Side-chain swaps in a nanobody designed against Rpo6

The target was DNA-directed RNA polymerase subunit Rpo6 from Thermoprotei.

Target sequence: MAPIYKLRSKKLTRYEYARAVAARALQLALGAPPLIDIEELGLRDPVEIAREEVRRGVVPIIIRRRYASGEEELIPLSEAIIEQN

Starting nanobody, numbered sequentially along the chain: QVQLQESGGGLVQPGGSLRLSCAASGFSIRTYLMGWFRQAPGKEREFVAASNKYRGTTNYADSVKGRFTISTDNAKNTVYLQMNSLNSGDTAVYYCAASYKLNVPPALPEFYQYWGQGTQVTVSS

In silico complex, binder last:
Amino acid sequence: MAPIYKLRSKKLTRYEYARAVAARALQLALGAPPLIDIEELGLRDPVEIAREEVRRGVVPIIIRRRYASGEEELIPLSEAIIEQN
Amino acid sequence: QVQLQESGGGLVQPGGSLRLSCAASGFSIRTYLMGWFRQAPGKEREFVAASNKYRGTTNYADSVKGRFTISTDNAKNTVYLQMNSLNSGDTAVYYCAASYKLNVPPALPEFYQYWGQGTQVTVSS
Repeated sequence: MAPIYKLRSKKLTRYEYARAVAARALQLALGAPPLIDIEELGLRDPVEIAREEVRRGVVPIIIRRRYASGEEELIPLSEAIIEQN
Repeated sequence: QVQLQESGGGLVQPGGSLRLSCAASGFSIRTYLMGWFRQAPGKEREFVAASNKYRGTTNYADSVKGRFTISTDNAKNTVYLQMNSLNSGDTAVYYCAASYKLNVPPALPEFYQYWGQGTQVTVSS
């Protein structure tokens, strides 16, 4: 069970990634404290902080993915694989 | 460019000690999950130890608890594995690994994005 969903279903689409970043960036812009050491990482801008938080898997968000079959999958962001370009 | 370079492997007698080093470049080890894995001939790669500064935790495989200690030197950007009371079951190629994922199970190699070339440790009488 666990190895299969780790290999295939945990890779975020660009859409899922963008939505997670946007949601977190809004929280930061409204005053939520960062979840990473922004001084060590040299980050100030809420969108840049959000991207790094999402990439590092520290944002407590669950991605809900619906397949054409009607099945749904719940992916903890902490375990999600972020495609790198 | 991220690089990991292991060193310190060699031939050692049973009961002996050895310290492995993993010099990192291209990132700060204090912002990454750092791990050690090993692979003996004909066996699968197995978890040895990890250090997660974000969580403030260290983790060890049961087979090495009490004998191995992972540590870091942030000024040198280097991770160490102190190996004591070595036995023949510790003979393997040891790999250093790094992950930008800070909230994942540290024993699962699929969460590590960067890997060193490995250093051979051989325990023989």

Every structure and effect described here came from computer prediction, and none was measured.

The first candidate was V104K, in the binder's CDR3 loop, where the valine only grazed target S78. There was reason to expect binding neither stronger nor weaker than before. The lysine brushed target S78 and E79, while elsewhere binder R30 gained a salt bridge to target D37 and binder K101 lost a hydrogen bond to target A80. Such shifts may have cancelled out, and the starting design remained the running best.

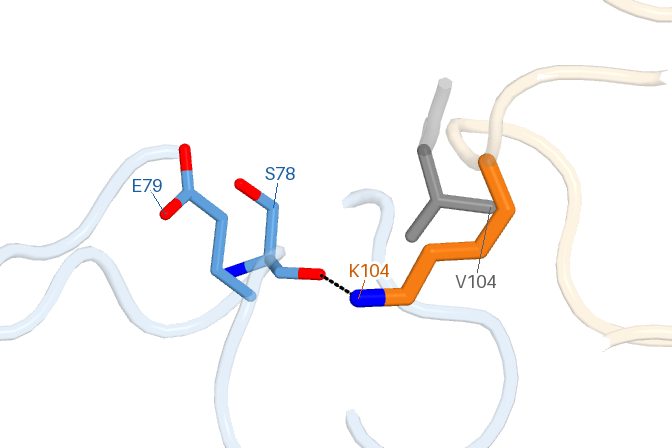
V104K beside target S78 and E79, with the old side chain gray, the new one orange and target residues blue. Each close-up shows one of several predicted models, with close polar atoms joined by dashes; the discussion ignores those that don't recur across predictions.

N103Y replaced a CDR3 asparagine in faint contact with target R56, G57 and S78. In the prediction, this mutant looked like a step backward. It could not be placed reliably on the target, so no contacts explained the loss, though tyrosine may have been too bulky here.

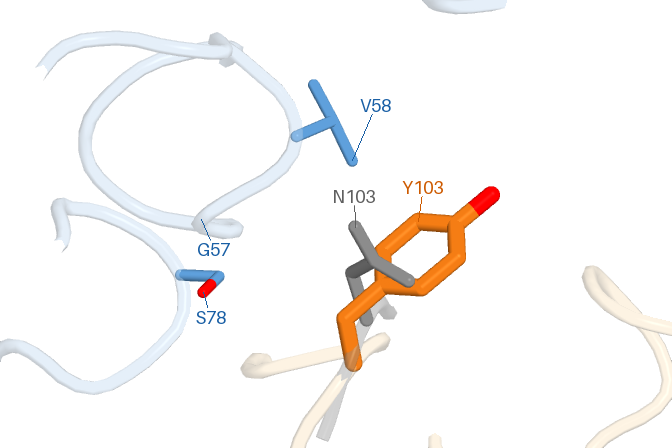
N103Y with target G57, V58 and S78.

E110L changed a CDR3 glutamate that had no lasting contact with the target. With the swap in place, the binder was predicted to match the running best. Leucine found no steady partner either, which probably explained why removing the charge mattered so little. The swap was not kept.

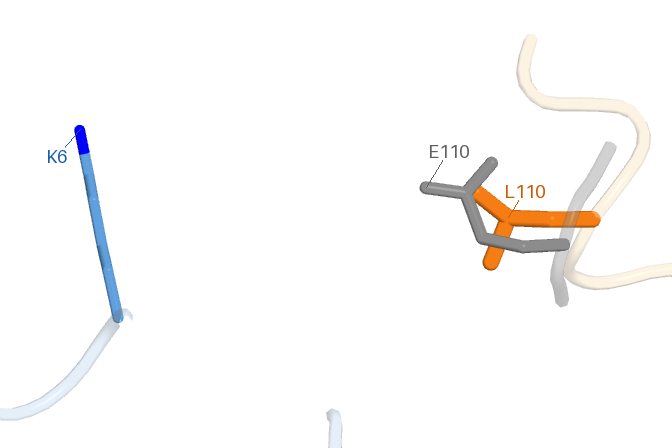
E110L with target K6.

L102P altered a CDR3 leucine that lay against target R56 and V58 and shared a backbone-to-backbone hydrogen bond with that arginine. According to the structural model, the swap sharply decreased binding, and no dependable arrangement of the complex emerged. Proline lacks a backbone NH and restricts the chain's shape, so it plausibly disrupted both the hydrogen bond and the packing.

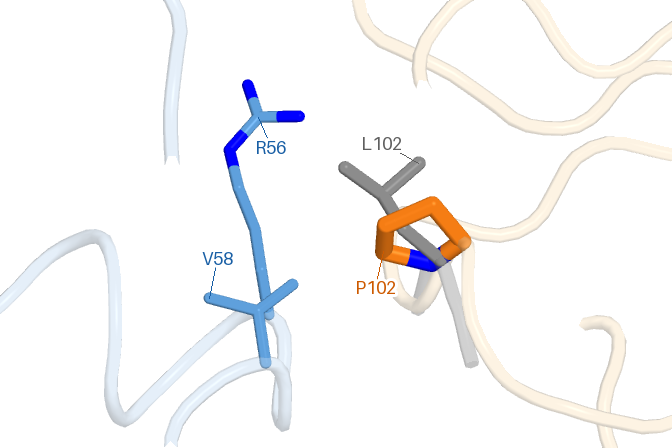
L102P with target R56 and V58.

Y100D put aspartate in place of a CDR3 tyrosine that rested on target R55. The prediction gave reason to expect much weaker binding, and it left the binder's position uncertain. An acid near an arginine might sound attractive, but the ring's broad surface was probably worth more than a charge on a short side chain.

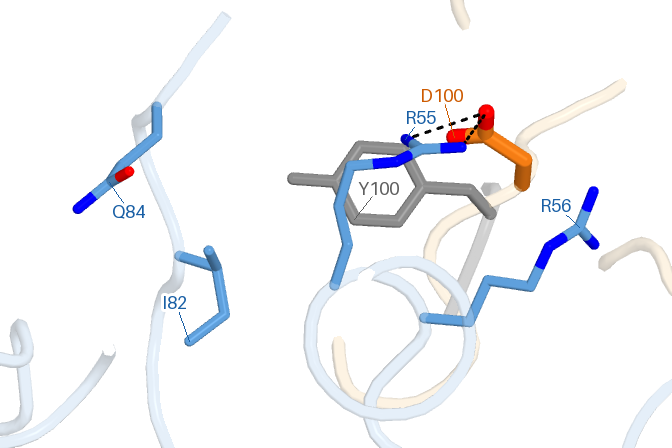
Y100D with target R55, R56, I82 and Q84.

Y54I+Y100R exchanged two binder tyrosines, the first in CDR2 against target V58 and the second against target R55. As modelled, the double mutant looked like a long step backward, with no trustworthy placement. Arginine may have been repelled by target R55, but the blame could not be divided between the swaps.

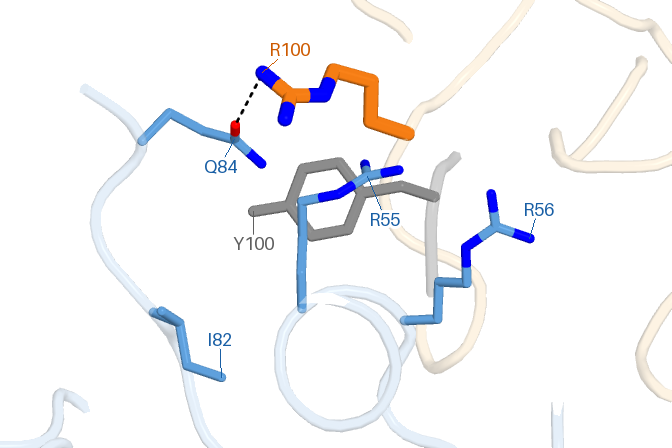
Y100R with target R55, R56, I82 and Q84.

K101Q changed a CDR3 lysine that hydrogen-bonded to the backbone of target R55 and A80. With glutamine in place, the binder was predicted to outperform the running best. The new residue gave up the bond to target R55, kept the one to A80, and both packed against I82 and bonded to its backbone. Binder Y100, N103 and F111 also gained contacts with target I82, G57 and I81, respectively. An amide can both donate and accept hydrogen bonds, whereas lysine only donates, which likely suited this exposed target backbone. K101Q was carried forward.

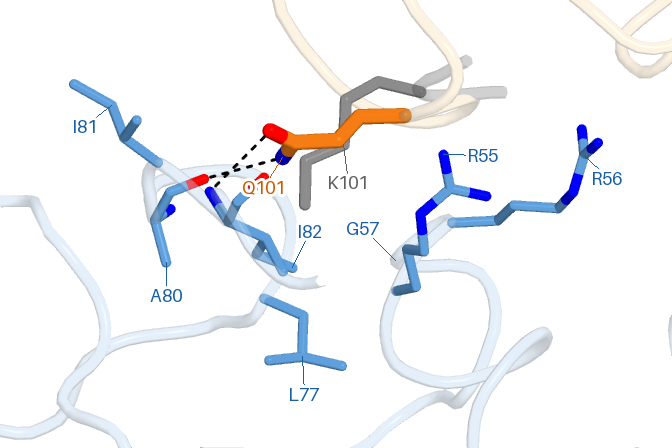
K101Q among target residues including R55, A80, I81 and I82.

Y54G+L102I was built on that design. Binder Y54 now bonded to the backbone of target L35 as well as leaning on V58, while binder L102 still held target R56 and V58. The structural model indicated decreased binding. Glycine made no steady contact and isoleucine only skimmed its two partners, so thinner packing around target V58 was a likely cause.

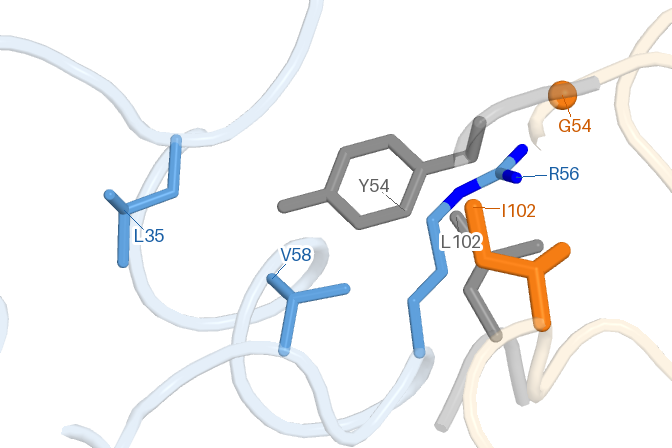
Y54G+L102I with target L35, R56 and V58.

L102I was then tried alone, again replacing the leucine on target R56 and V58. There was reason to expect weaker binding from this swap by itself. Isoleucine retained the backbone bond and the contact with target V58, but no longer packed against R56. The two side chains have the same atoms, so shape was the probable cause, since isoleucine branches closer to the backbone.

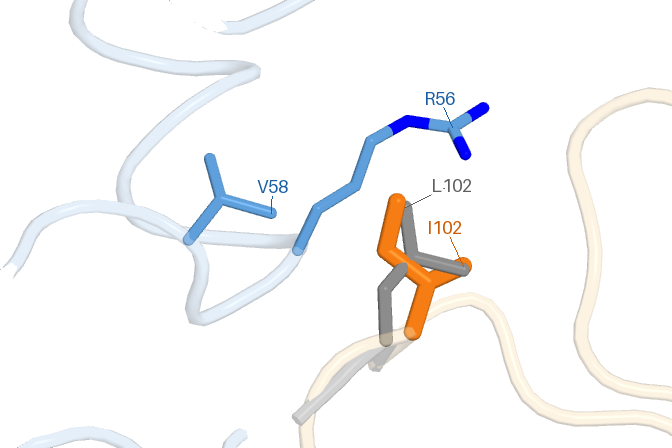
L102I with target R56 and V58.

T31D+Q101L changed two loops. In CDR1, binder T31 sat against target E40 and bonded through its backbone to R56, while binder Q101 bonded to the backbone of target A80 and I82. Honestly, the predicted result looked like a major setback, and the binder found no convincing position. Aspartate may have repelled target E40, and leucine's side chain cannot form hydrogen bonds, but neither effect was isolated.

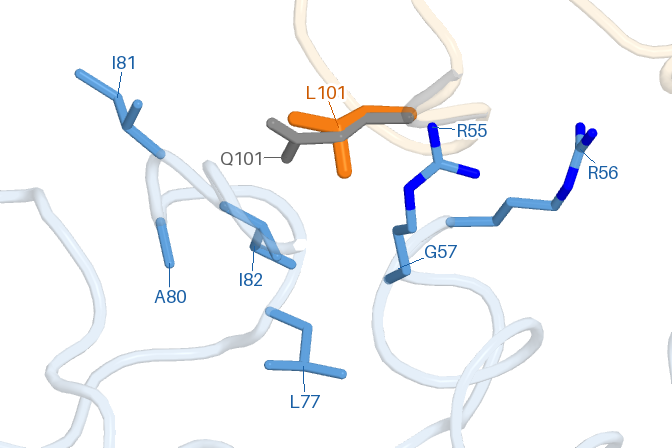
Q101L, with the variant laid onto the earlier design's pose, near target residues including A80, I81 and I82.

L102T placed a small polar residue where the binder's leucine engaged target R56 and V58. With threonine there, the binder was predicted to underperform the running best. Only a glancing contact with target R56 survived at that position, and binder N103 lost its bond to target G57. New hydrogen bonds from binder Y32 and Q113 to target R55 and I82 did not compensate. Threonine was probably too short and polar to fill leucine's place.

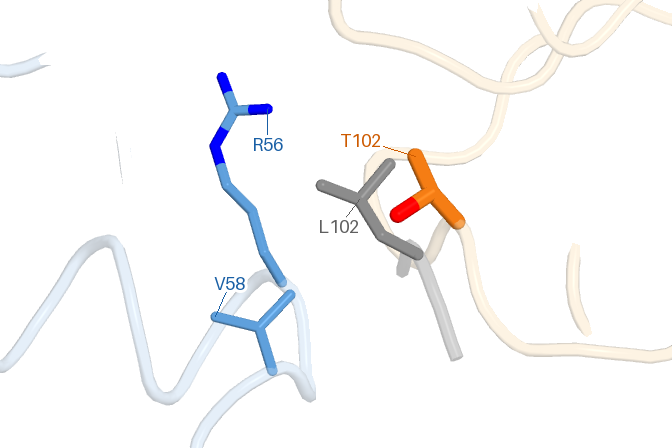
L102T with target R56 and V58.

N103H replaced the binder asparagine that bonded to the backbone of target G57. According to the model, binding was essentially unaffected. Histidine settled against target V58 instead, apparently trading one contact for another of similar worth, and the running best kept its asparagine.

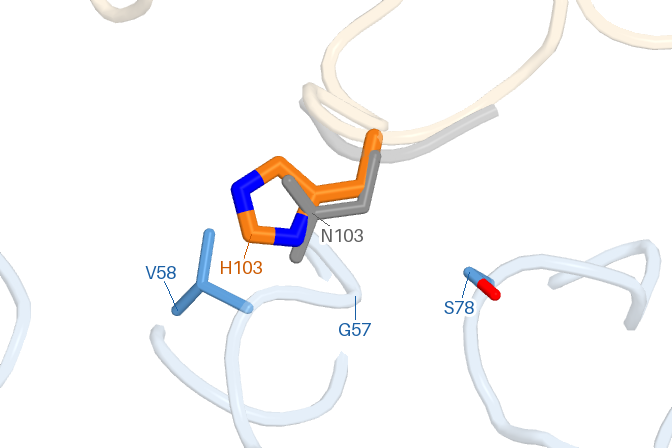
N103H with target G57, V58 and S78.

Y32G removed a CDR1 tyrosine that only lightly met target R55 and R56 in the running best. There was reason to expect far weaker binding, and the complex had no reliable geometry. Those slight contacts did not explain so large a loss. The ring may have supported the binder's own loops, or glycine may have made CDR1 too flexible.

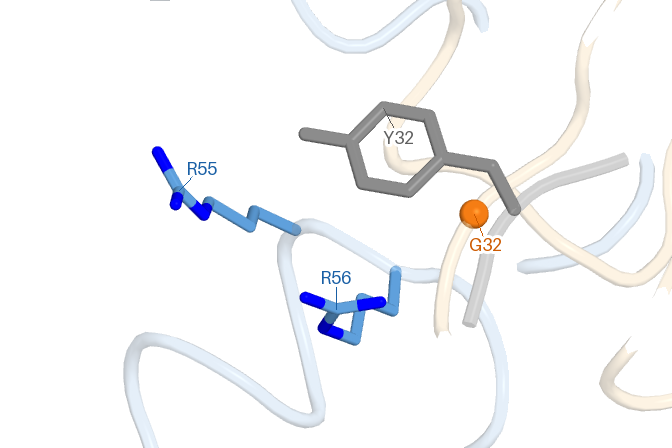
Y32G with target R55 and R56.

Y100H+F111Y exchanged two CDR3 rings for other rings. Binder Y100 lay against target R55 and I82 and bonded to the latter's backbone, while binder F111 covered target E79 and I81. In the prediction, this mutant looked like an improvement. Histidine kept the packing against target R55 and the bond to I82, and added a hydrogen bond to R55. Tyrosine preserved phenylalanine's packing and bonded to the backbone of target E79. Adding polar contacts while retaining flat rings probably helped, although neither swap could be credited alone. Both entered the running best.

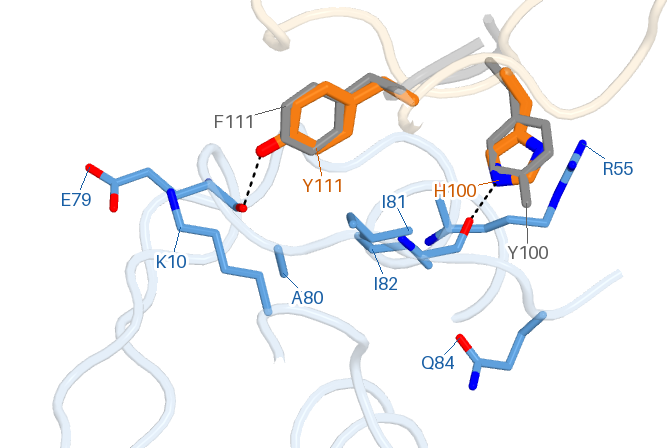
Y100H+F111Y among target residues including R55, E79, I81 and I82.

Y32S+Y114S shortened two binder tyrosines. By now Y32 hydrogen-bonded to target R55 and rested on R56, whereas binder Y114 scarcely reached target N85. With both serines in place, the binder was predicted to fall far short of the running best, and its placement was unclear. Losing the ring at position 32 was the likelier cause given Y32G, though Y114S could have contributed.

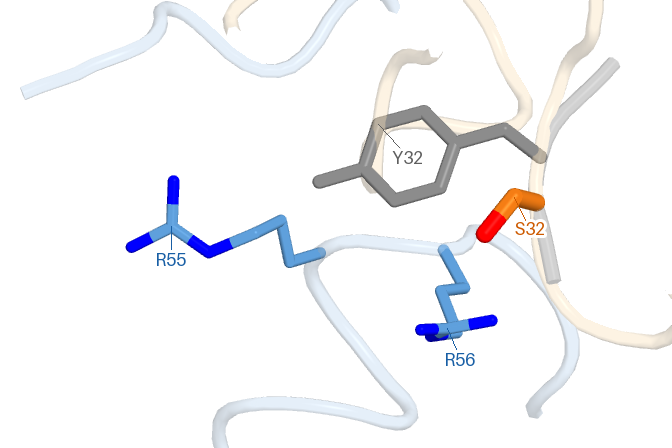
Y32S with target R55 and R56.

P105D replaced a CDR3 proline that made no consistent contact with the target. According to the structural model, the swap increased binding. Aspartate made no consistent contact either, so the contacts offered no explanation, although releasing proline's constraint may have let the loop sit more favorably. P105D was carried forward.

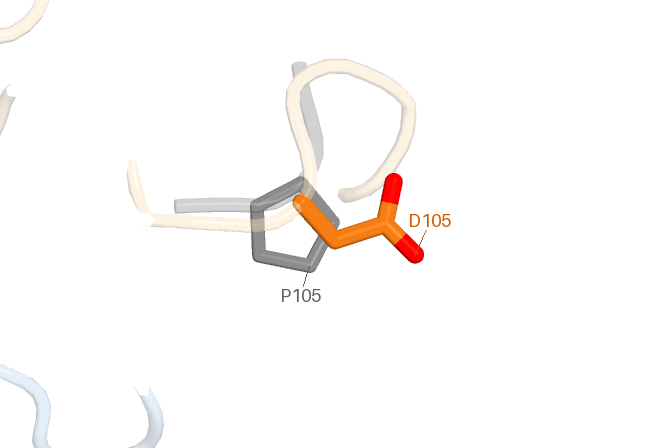
P105D, with no target residue close enough to be drawn.

N103V changed the binder asparagine that still bonded to the backbone of target G57. There was reason to expect stronger binding. Valine gave up that bond and nestled against target V58, while binder T31 lost a hydrogen bond to target R56. Histidine had reached the same target valine without benefit and tyrosine had fared worse, albeit in earlier designs, which suggested that the spot suited a compact, nonpolar side chain. N103V joined the running best.

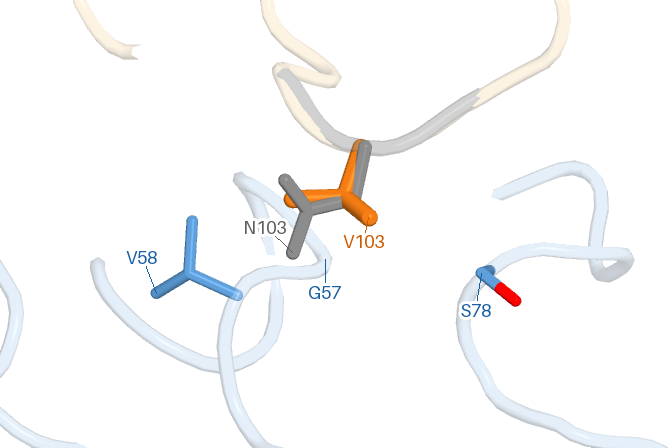
N103V with target G57, V58 and S78.

Q101K+V103N restored two starting residues, replacing the glutamine bonded to target A80 and I82 and the valine against target V58. As modelled, this mutant looked like a large step backward. Lysine bonded to the backbone of target R55 and A80 and lay against R56, but let go of I82, and asparagine made only faint contacts. Binder H100, E110 and Y111 also lost contacts with target I82, I81 and E79, respectively. The two replaced residues therefore seemed to help position the rest of CDR3.

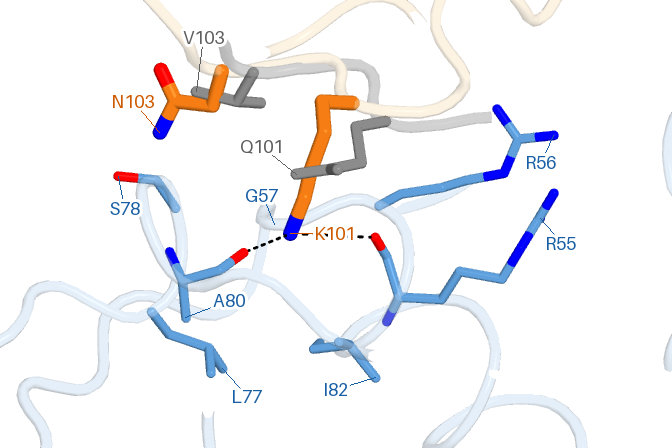
Q101K+V103N among target residues including R55, R56, G57, A80 and I82.

L102F enlarged the binder leucine that lay on target R56 and V58. With phenylalanine in place, the binder was predicted to underperform the running best. The ring kept both packing contacts and the backbone bond survived, but binder V103 lost touch with target V58. Binder Q101 and Y111 gained contacts, to no net benefit. The larger side chain may have crowded out its neighbor, and leucine was retained.

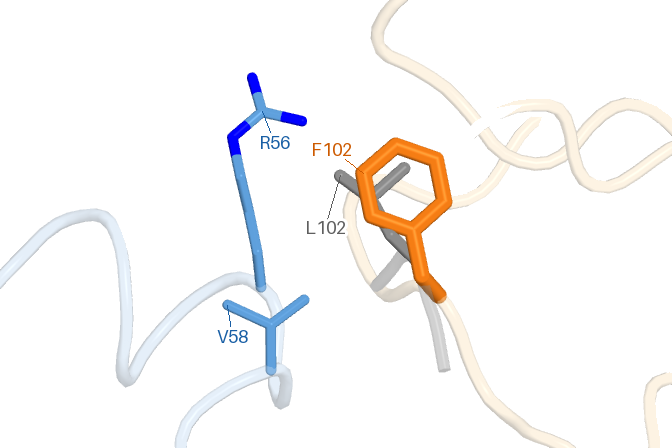
L102F with target R56 and V58.

The best design overall carried Y100H+K101Q+N103V+P105D+F111Y. It was predicted to bind far better than the starting nanobody, and its interface was modelled with confidence.

Final sequence: QVQLQESGGGLVQPGGSLRLSCAASGFSIRTYLMGWFRQAPGKEREFVAASNKYRGTTNYADSVKGRFTISTDNAKNTVYLQMNSLNSGDTAVYYCAASHQLVVDPALPEYYQYWGQGTQVTVSS

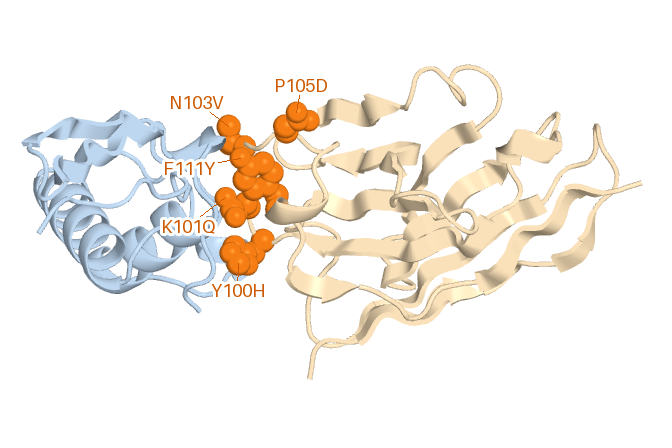
The final complex, with the target pale blue, the binder pale orange and the side chains that differ from the start as orange spheres.

The predictions favored a binder that held two parts of the target, the stretch from R55 to V58 and the stretch from E79 to I82. On the first, binder position 102 needed leucine, which combined a backbone bond to target R56 with packing against R56 and V58. Proline, isoleucine, threonine and phenylalanine all did worse. A compact valine at binder position 103 shared target V58 with binder Y54, while binder R30 and T31 engaged nearby target E40 through a salt bridge and packing.

On the second stretch, the predictions favored side chains that could pack while hydrogen-bonding to the target's backbone: glutamine at binder position 101, and histidine at 100 with tyrosine at 111, which were tested only as a pair. Aspartate was preferred to proline at binder position 105 for reasons the contacts did not reveal. The swaps to avoid were those that stripped the ring from binder Y32, put aspartate at 100 or put tyrosine at 103. Arginine at 100, aspartate at 31, leucine at 101 and the loss of binder Y54 also appeared in poorer candidates, though always alongside another swap.